# Reshaping a minibinder against a Rhizobiaceae Transfer Agent

The starting design is a helical minibinder of 92 residues. It sits against a Transfer Agent protein from Rhizobiaceae, of which the sequence here may be a single domain.

Target: MANSNRGSVSLKAGDKEYTLSFSVNALCELEDAFGMPIQKIGSIFNDAENITVKDVRKLICAALHDHHPEVEINEAGKIATDAGLPSCMEKIGKAFQLAFPEARGNANPRIARSSAR

Starting design: MSKAEKLLKKLLKLLKKFEKENKDNPRLAKSAQELYDIFKNNKNELFVQMAGFSLFTLVVKESGVDDKHFKKFKKLMKKFKKEIKKEEKKQQ

In silico complex, binder last:
């Protein structure tokens, strides 16, 4: 039987292992860091043309804080580099889907593309 | 074989070509291998595939490399995303 209600995902970075999750506090941290509602933040995962290095550090940092509250933004960036950026983002994406089960049921979380012009 | 499966195979081949052509840059080669594994292991998870793709794109952009296989990969990704969404709508 799967433990689908755990809400966390493991990330290997070098010889260390980290736990990623998006609790309410982590989601609030993301909203503060990006200045936008969580519904719009999900679209960042799918916007290959506009994602920035600073976006990545914000995402990994927030995902780390639930279980690693001492990690600061620069250390989060090093963890992401050590894990490999695509692999890191794979795990962040999985953690995000666990926090938003509706996004899992909708394979394109249209959270996204609003007419926010 | 579905259109989505044909597109996935083409995407995977482009990543192998990209990796081979960029062997001298370990970061690019590693990132291509990672994206290959992400797509292969998450065939039914477009959100996860797109997340991995976004970060692969970032790594390529930071490197400054102008790679024809990456340009082809980006174009094919748009078609792949569209095809997956069509298949999902048929499965209500």
């Amino acid at each position: 039987m799967a433990n689908s209600n755990r809400g966390s995902v493991s990330l290997k970075a070098g010889d260390k292992e980290y736990t990623l999750s998006f609790s309410v506090n982590a989601l609030c941290e993301l909203e503060d860091a990006f200045g936008m509602p969580i519904q719009k933040i999900g679209s960042i995962f799918n916007d290959a043309e506009n994602i920035t290095v600073k976006d990545v550090r914000k995402l990994i940092c927030a995902a780390l804080h639930d279980h690693h509250p001492e990690v600061e933004i620069n250390e989060a960036g090093k963890i992401a580099t050590d894990a490999g950026l695509p692999s890191c983002m794979e795990k962040i994406g999985k953690a995000f889907q666990l926090a938003f089960p509706e996004a899992r049921g909708n394979a394109n979380p249209r959270i996204a593309r609003s007419s926010a012009r | 074989m579905s259109k989505a499966e044909k597109l996935l195979k083409k995407l995977l081949k482009l990543l192998k070509k990209f990796e081979k052509e960029n062997k001298d840059n370990p970061r690019l080669a590693k990132s291509a291998q990672e994206l290959y594994d992400i797509f292969k292991n998450n065939k039914n998870e477009l959100f996860v595939q797109m997340a991995g793709f976004s970060l692969f794109t970032l790594v390529v952009k930071e490197s400054g490399v102008d790679d024809k296989h990456f340009k082809k990969f980006k174009k094919l990704m748009k078609k792949f995303k569209k095809e997956i969404k069509k298949e999902e709508k048929k499965q209500q």

Every structure and binding outcome here is a computer model's prediction, and none is measured.

The binder's helix 3, including F47, A51, L55 and L58, lies along a largely hydrophobic surface formed by the target's F45, V53, V56, L85, M89 and F96. Binder helix 2 rests on target P86 and reaches S87 and E90, while binder N42, in the connecting loop, hydrogen-bonds to target E90 and K94. Each step makes substitutions in the binder and is compared with the running best, initially the starting design.

## 1. F53→Y

Q: What does F53→Y, which adds a hydroxyl to a ring on helix 3, do to predicted binding?

A: It reduces it sharply. Binder F53 only grazes target A48, yet with tyrosine the model cannot place the binder with confidence. So light a contact does not explain so large a loss. Phenylalanine stays.

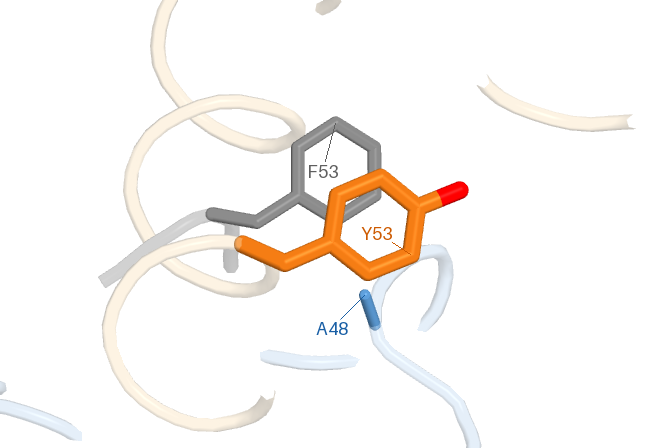
F53→Y beside target A48, with the old side chain in gray, the new one in orange and target residues in blue. Throughout, dashed lines are the polar contacts of just the one model drawn; some don't hold up in repeat predictions, and the text doesn't count them.

## 2. S54→F

Q: How does the design fare with S54→F, one position along?

A: It scores far below the running best. Binder S54 hydrogen-bonds to the backbone of target F45 and sits against A48, whereas the variant finds no reliable pose. Phenylalanine cannot make that bond and is probably too bulky for a spot so near the target's main chain.

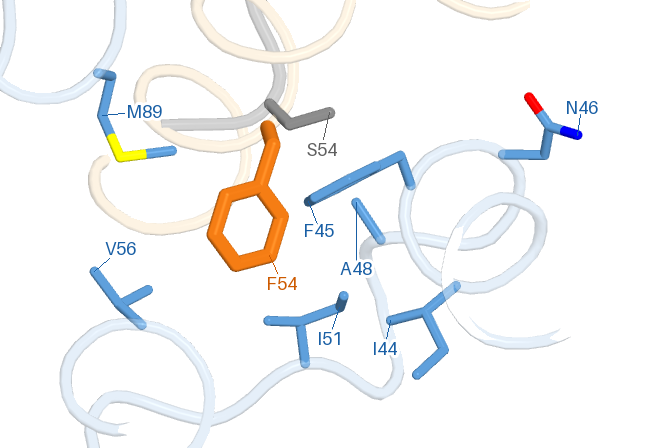
S54→F with target F45, N46, A48 and I51.

## 3. L58→E

Q: What follows from L58→E, which puts an acid on helix 3?

A: By the model, the variant is much less likely to bind. Binder L58 nestles against target T52 and V53, and with glutamate no dependable complex emerges. Burying a carboxylate there would presumably cost it water without supplying a charged partner.

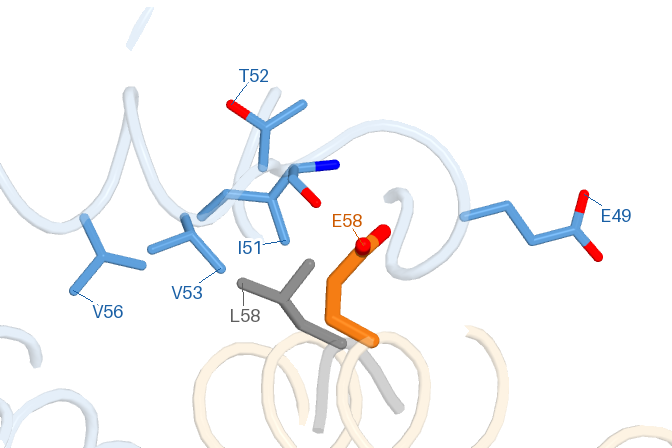
L58→E with target I51, T52, V53 and V56.

## 4. L46→A

Q: Does trimming a helix 3 leucine, L46→A, matter?

A: Predicted binding is essentially unchanged. Neither residue keeps a lasting contact with the target. Elsewhere, binder K81 gains a hydrogen bond to the backbone of target N46, with no evident benefit. The starting design remains the running best.

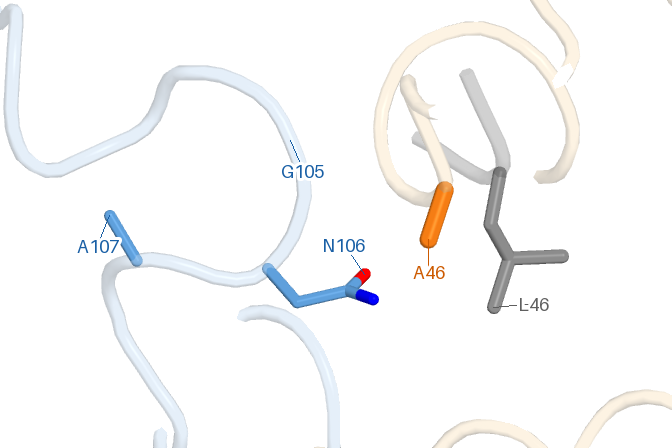
L46→A with target G105, N106 and A107.

## 5. S31→R

Q: Turning to helix 2, what is the effect of S31→R?

A: It is predicted to impair binding severely. Binder S31 lies against target P86, and with arginine the binder's placement becomes uncertain. A proline ring offers a charge nothing to pair with, and the long side chain may not fit where serine does.

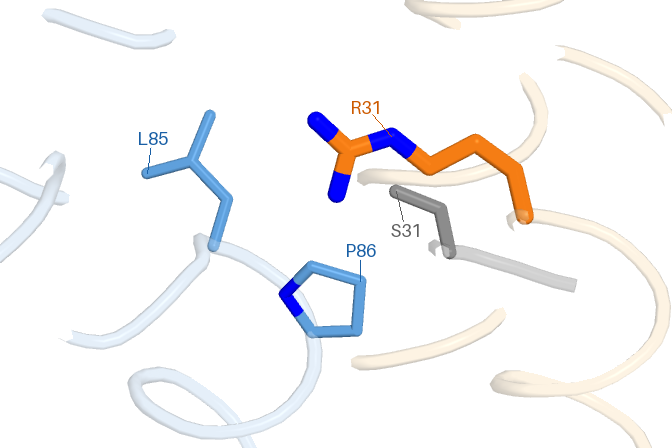
S31→R with target L85 and P86.

## 6. E34→D + L58→A

Q: What happens when E34→D + L58→A shortens side chains on helices 2 and 3?

A: The pair scores far below the running best, with no trustworthy pose. Binder E34 had touched target G84 and P86 and hydrogen-bonded to both the side chain and backbone of S87, while binder L58 had covered target T52 and V53. Aspartate may fall short of its partners and alanine may leave a hollow, but the two effects cannot be separated.

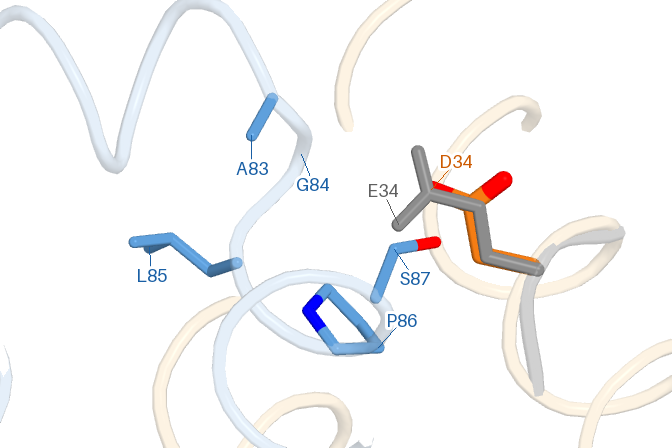
E34→D, with the variant laid onto the earlier design's pose, beside target G84, P86 and S87.

## 7. L58→K

Q: And a positive charge on helix 3, L58→K?

A: Predicted binding falls steeply. The model no longer settles on a complex, so nothing identifiable replaces leucine's packing on target T52 and V53. With both charges faring badly, and alanine too as part of a pair, this position appears to need a sizeable nonpolar side chain.

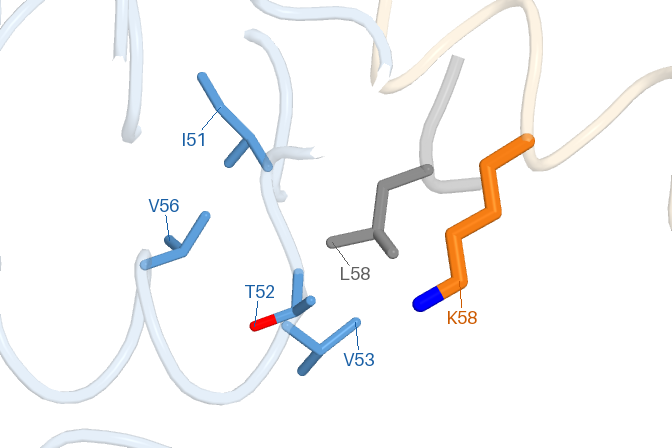
L58→K with target I51, T52, V53 and V56.

## 8. K30→F + I38→V

Q: How does helix 2 respond to K30→F + I38→V?

A: The variant is far less likely to bind, by the model, and its docking is uncertain. In the running best, binder K30 merely brushes target A83 and G84, while binder I38 presses on target P86 and E90. Valine may thin that packing, or phenylalanine may suit the interface rim poorly. This step cannot tell which.

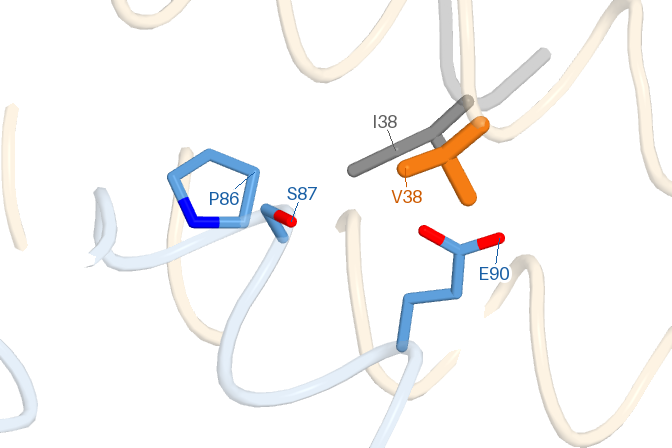
I38→V with target P86, S87 and E90.

## 9. F47→D

Q: What comes of F47→D, early in helix 3?

A: The design is predicted to bind much more weakly. Binder F47 spreads across target F45, N46, G93, F96, Q97 and P109, and with aspartate no convincing pose remains. A short, charged side chain probably cannot stand in for a broad ring on this partly aromatic surface.

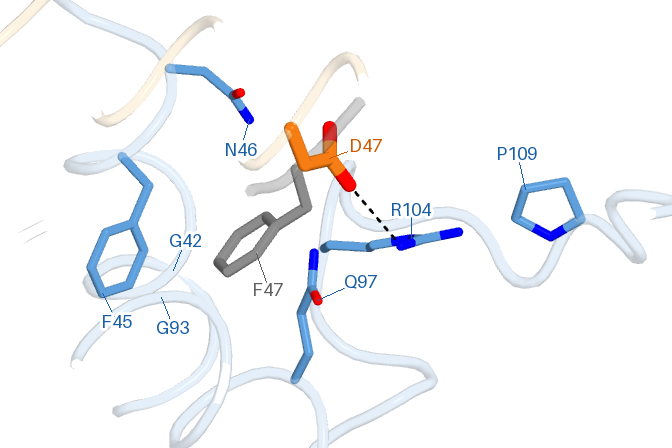
F47→D with target F45, N46, G93, Q97 and P109.

## 10. E34→Q

Q: What does exchanging an acid for its amide, E34→Q, do on helix 2?

A: It is predicted to improve binding. Like glutamate, binder Q34 touches target G84 and hydrogen-bonds to the backbone of S87. It gives up the P86 contact, packs against S87 instead of bonding to its side chain, and adds a hydrogen bond to the backbone of target A83.

Glutamine has glutamate's reach but can donate to a backbone carbonyl as well as accept hydrogen bonds, which plausibly explains the gain. Shedding a negative charge near target D82 may also help. This variant becomes the running best.

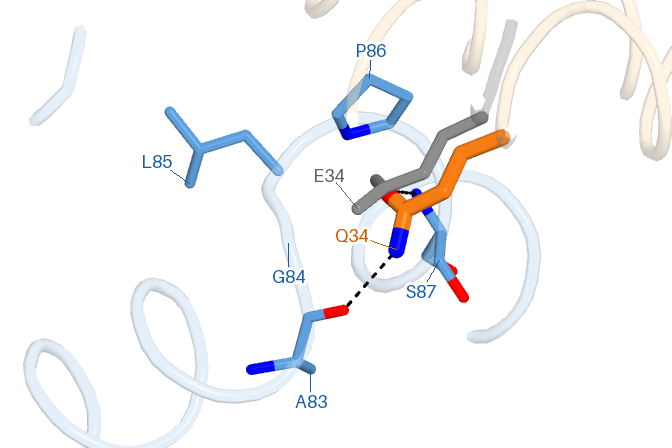
E34→Q with target A83, G84, P86 and S87.

## 11. K85→E

Q: What about a charge reversal on helix 4, K85→E?

A: Predicted binding is reduced. Neither lysine nor glutamate at this binder position holds a steady contact with the target, so the contacts leave the loss unexplained. Lysine is kept.

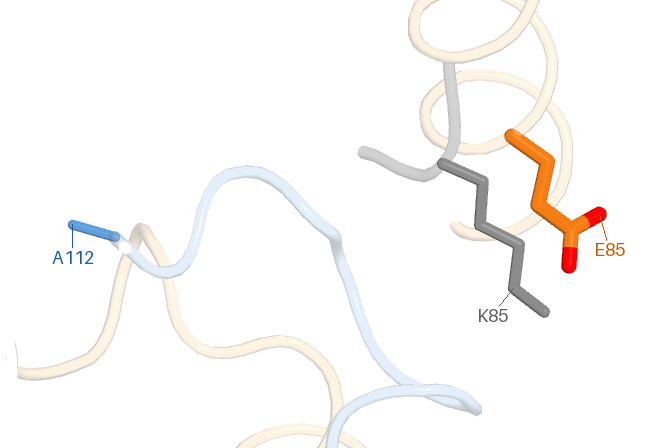
K85→E with target A112.

## 12. V59→A

Q: Back on helix 3, how does V59→A compare?

A: It scores far below the running best. Binder V59 leans on target L85, and the alanine variant cannot be positioned reliably. Valine's branches probably fill a hydrophobic gap that a lone methyl group leaves open.

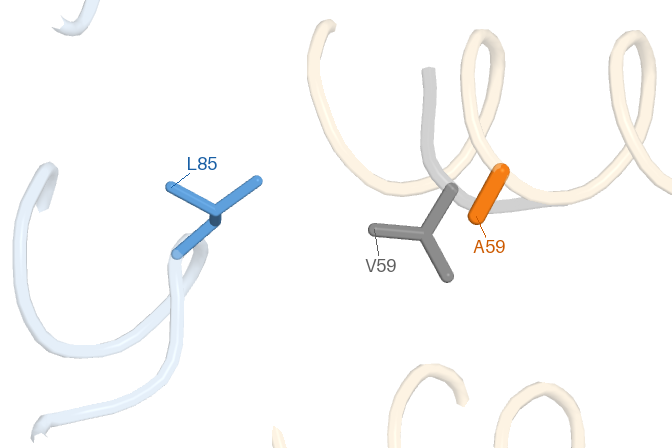
V59→A with target L85.

## 13. L55→Y + K61→H

Q: What results from L55→Y + K61→H, both on helix 3?

A: Together they are predicted to impair binding greatly, and the model loses confidence in the pose. Binder L55 had fitted among target V56, L85 and M89, while binder K61 had scarcely reached target E49. Crowding by tyrosine in that nonpolar patch is a reasonable suspect, although histidine's part is not isolated.

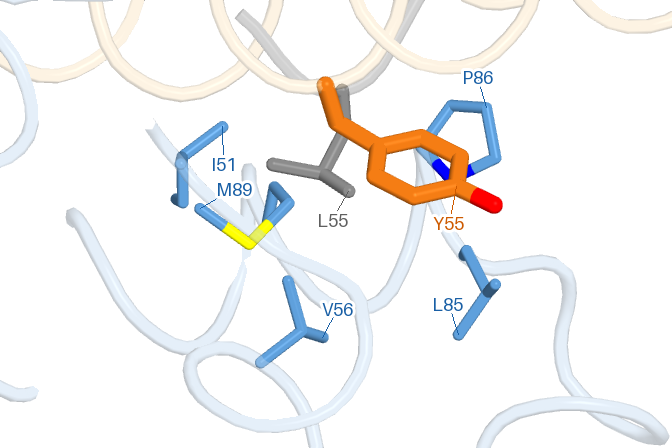
L55→Y with target V56, L85, P86 and M89.

## 14. A51→F + L55→V

Q: What if one helix 3 side chain grows while another shrinks, as in A51→F + L55→V?

A: The variant is predicted to bind more tightly. Binder A51 reached target F45 and M89, and F51 keeps both while extending to I92, G93 and F96. Binder V55 retains target L85 and M89 but trades V56 for P86.

The pose shifts as well. Binder F47 leaves target F45 and gains N46, binder L58 picks up target I51, and binder E45 hydrogen-bonds to target Q97. The new ring may fill hydrophobic space while valine lets the helix settle, but the credit belongs to the pair. Both are carried forward.

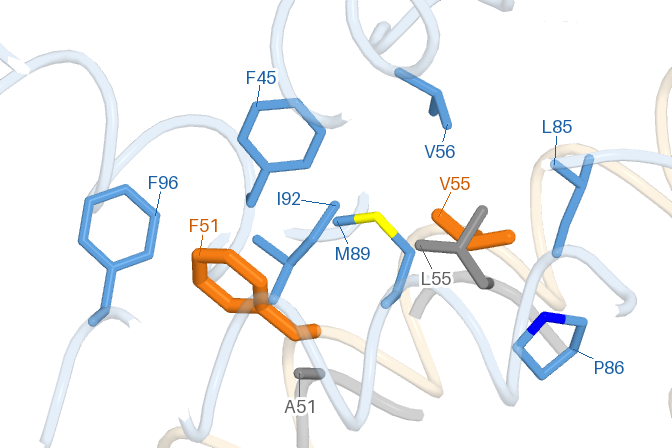
A51→F + L55→V with target F45, L85, P86, M89, I92 and F96.

## 15. V55→G

Q: What happens when V55→G removes that side chain altogether?

A: Predicted binding is improved. Where valine packed against target L85, P86 and M89, binder G55 only skims them, and binder L58 now reaches target L85. Binder Q34 loses its contact with target G84, and binder S54 its hydrogen bond to the backbone of target F45.

Glycine usually destabilizes a helix, but here it may let the two proteins draw closer. That reading fits the earlier pairs, in which tyrosine accompanied a loss and valine a gain. It also suggests that S54 matters more for its size than for its hydrogen bond. The glycine variant is now the running best.

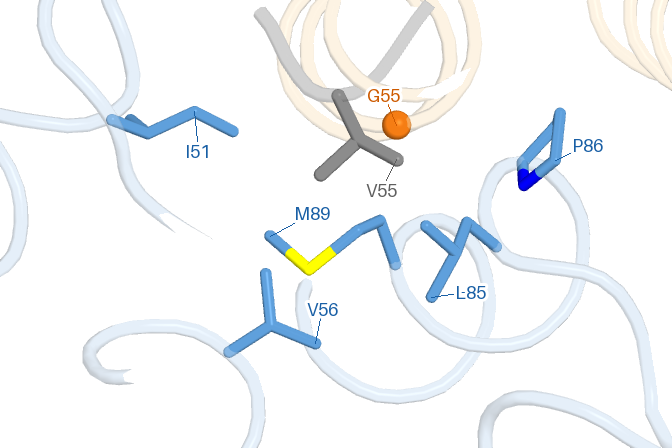
V55→G with target V56, L85, P86 and M89.

## 16. Q34→R + F56→Y

Q: Where does Q34→R + F56→Y, spanning helices 2 and 3, leave the design?

A: It is less likely to bind, by the model. Binder R34 keeps the hydrogen bond to the backbone of target A83 but loses glutamine's bond to S87 and the contact it has by now with P86. Binder K30 also loses a bond to the backbone of target D82. Binder Y56, like F56, hardly meets target P86. The changed contacts point toward arginine, though neither substitution is tested alone, and neither is kept.

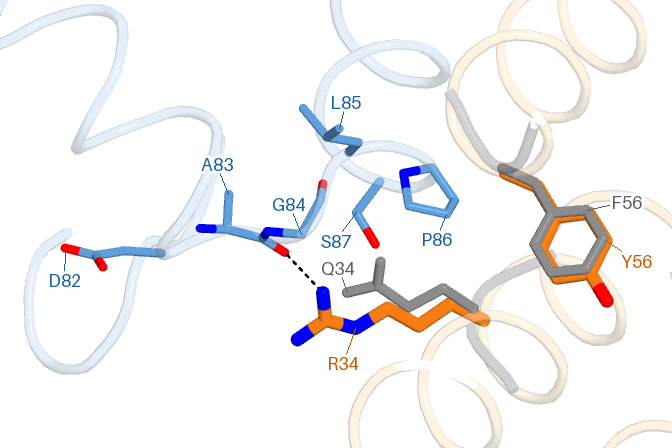
Q34→R + F56→Y with target D82, A83, P86 and S87.

## 17. T57→S + K61→R

Q: Do the conservative substitutions T57→S + K61→R on helix 3 make a difference?

A: The pair scores about level with the running best, which stays. Binder S57 rests on target A48 as threonine does. At binder position 61, lysine's hydrogen bond to the backbone of target E49 gives way to arginine's bond to the backbone of I51. Similar chemistry seems to serve equally well along this target loop.

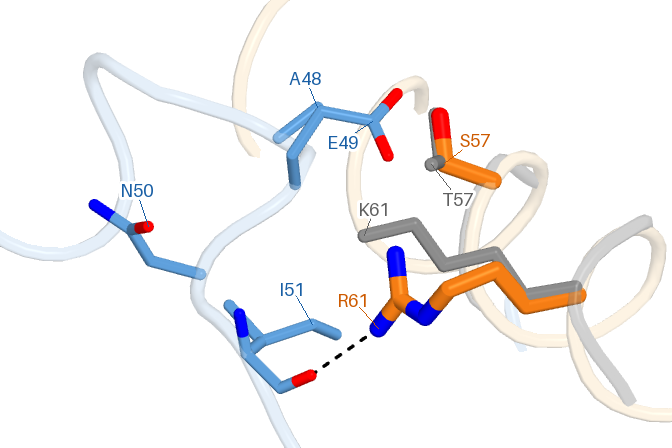
T57→S + K61→R with target A48, E49 and I51.

## 18. E45→Q

Q: What does E45→Q do in the loop leading into helix 3?

A: Predicted binding holds about steady. Binder E45 hydrogen-bonds to target Q97 and forms a salt bridge with R104, whereas Q45 makes only glancing contact with Q97. Those bonds may be worth little because water competes for the same groups. Glutamate is retained.

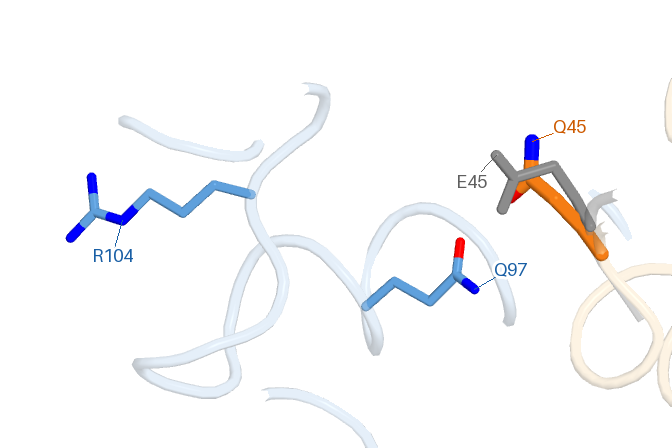
E45→Q with target Q97 and R104.

## What this target wants from a binder

The overall best is the design from step 15, which differs from the start by E34→Q + A51→F + L55→G. It scores far above the starting design, and its interface is modelled with confidence.

Final design: MSKAEKLLKKLLKLLKKFEKENKDNPRLAKSAQQLYDIFKNNKNELFVQMFGFSGFTLVVKESGVDDKHFKKFKKLMKKFKKEIKKEEKKQQ

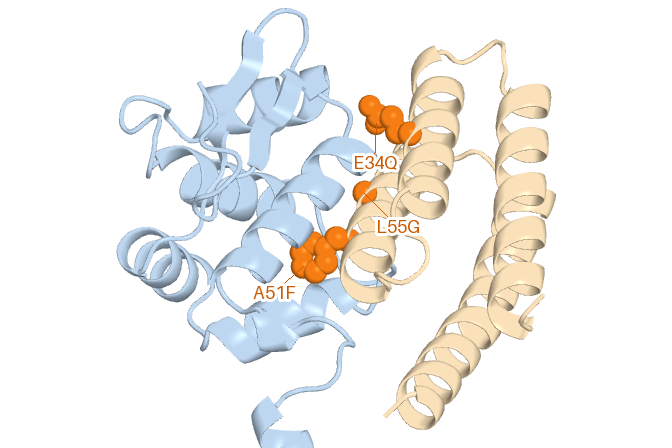
The whole final complex, with the target in pale blue, the binder in pale orange and the side chains that differ from the start as orange spheres.

The predictions favor a hydrophobic helix 3 with its bulk carefully placed. Binder F47 covers target G93, F96, Q97 and A103, and binder F51, introduced alongside a smaller residue at 55, lies against target F45, M89, I92, G93 and F96. Binder L58 and V59 supply branched nonpolar side chains, both touching target L85, with L58 also meeting I51, T52 and V53. Between these anchors, small residues are favored: serine at binder position 54 and glycine at 55.

On helix 2, the predictions favor the binder's small S31 against target P86, with I38 packed nearby, and a neutral glutamine at 34 that bonds to the backbone of target A83 and S87. Binder positions 45, 46, 57 and 61 tolerate the substitutions tried, with no clear gain.

The model disfavors an acid at binder position 47, either charge at 58, bulk at 31 or 54, and trimming V59. It also disfavors tyrosine at binder position 53 and glutamate at 85, for reasons the contacts do not reveal.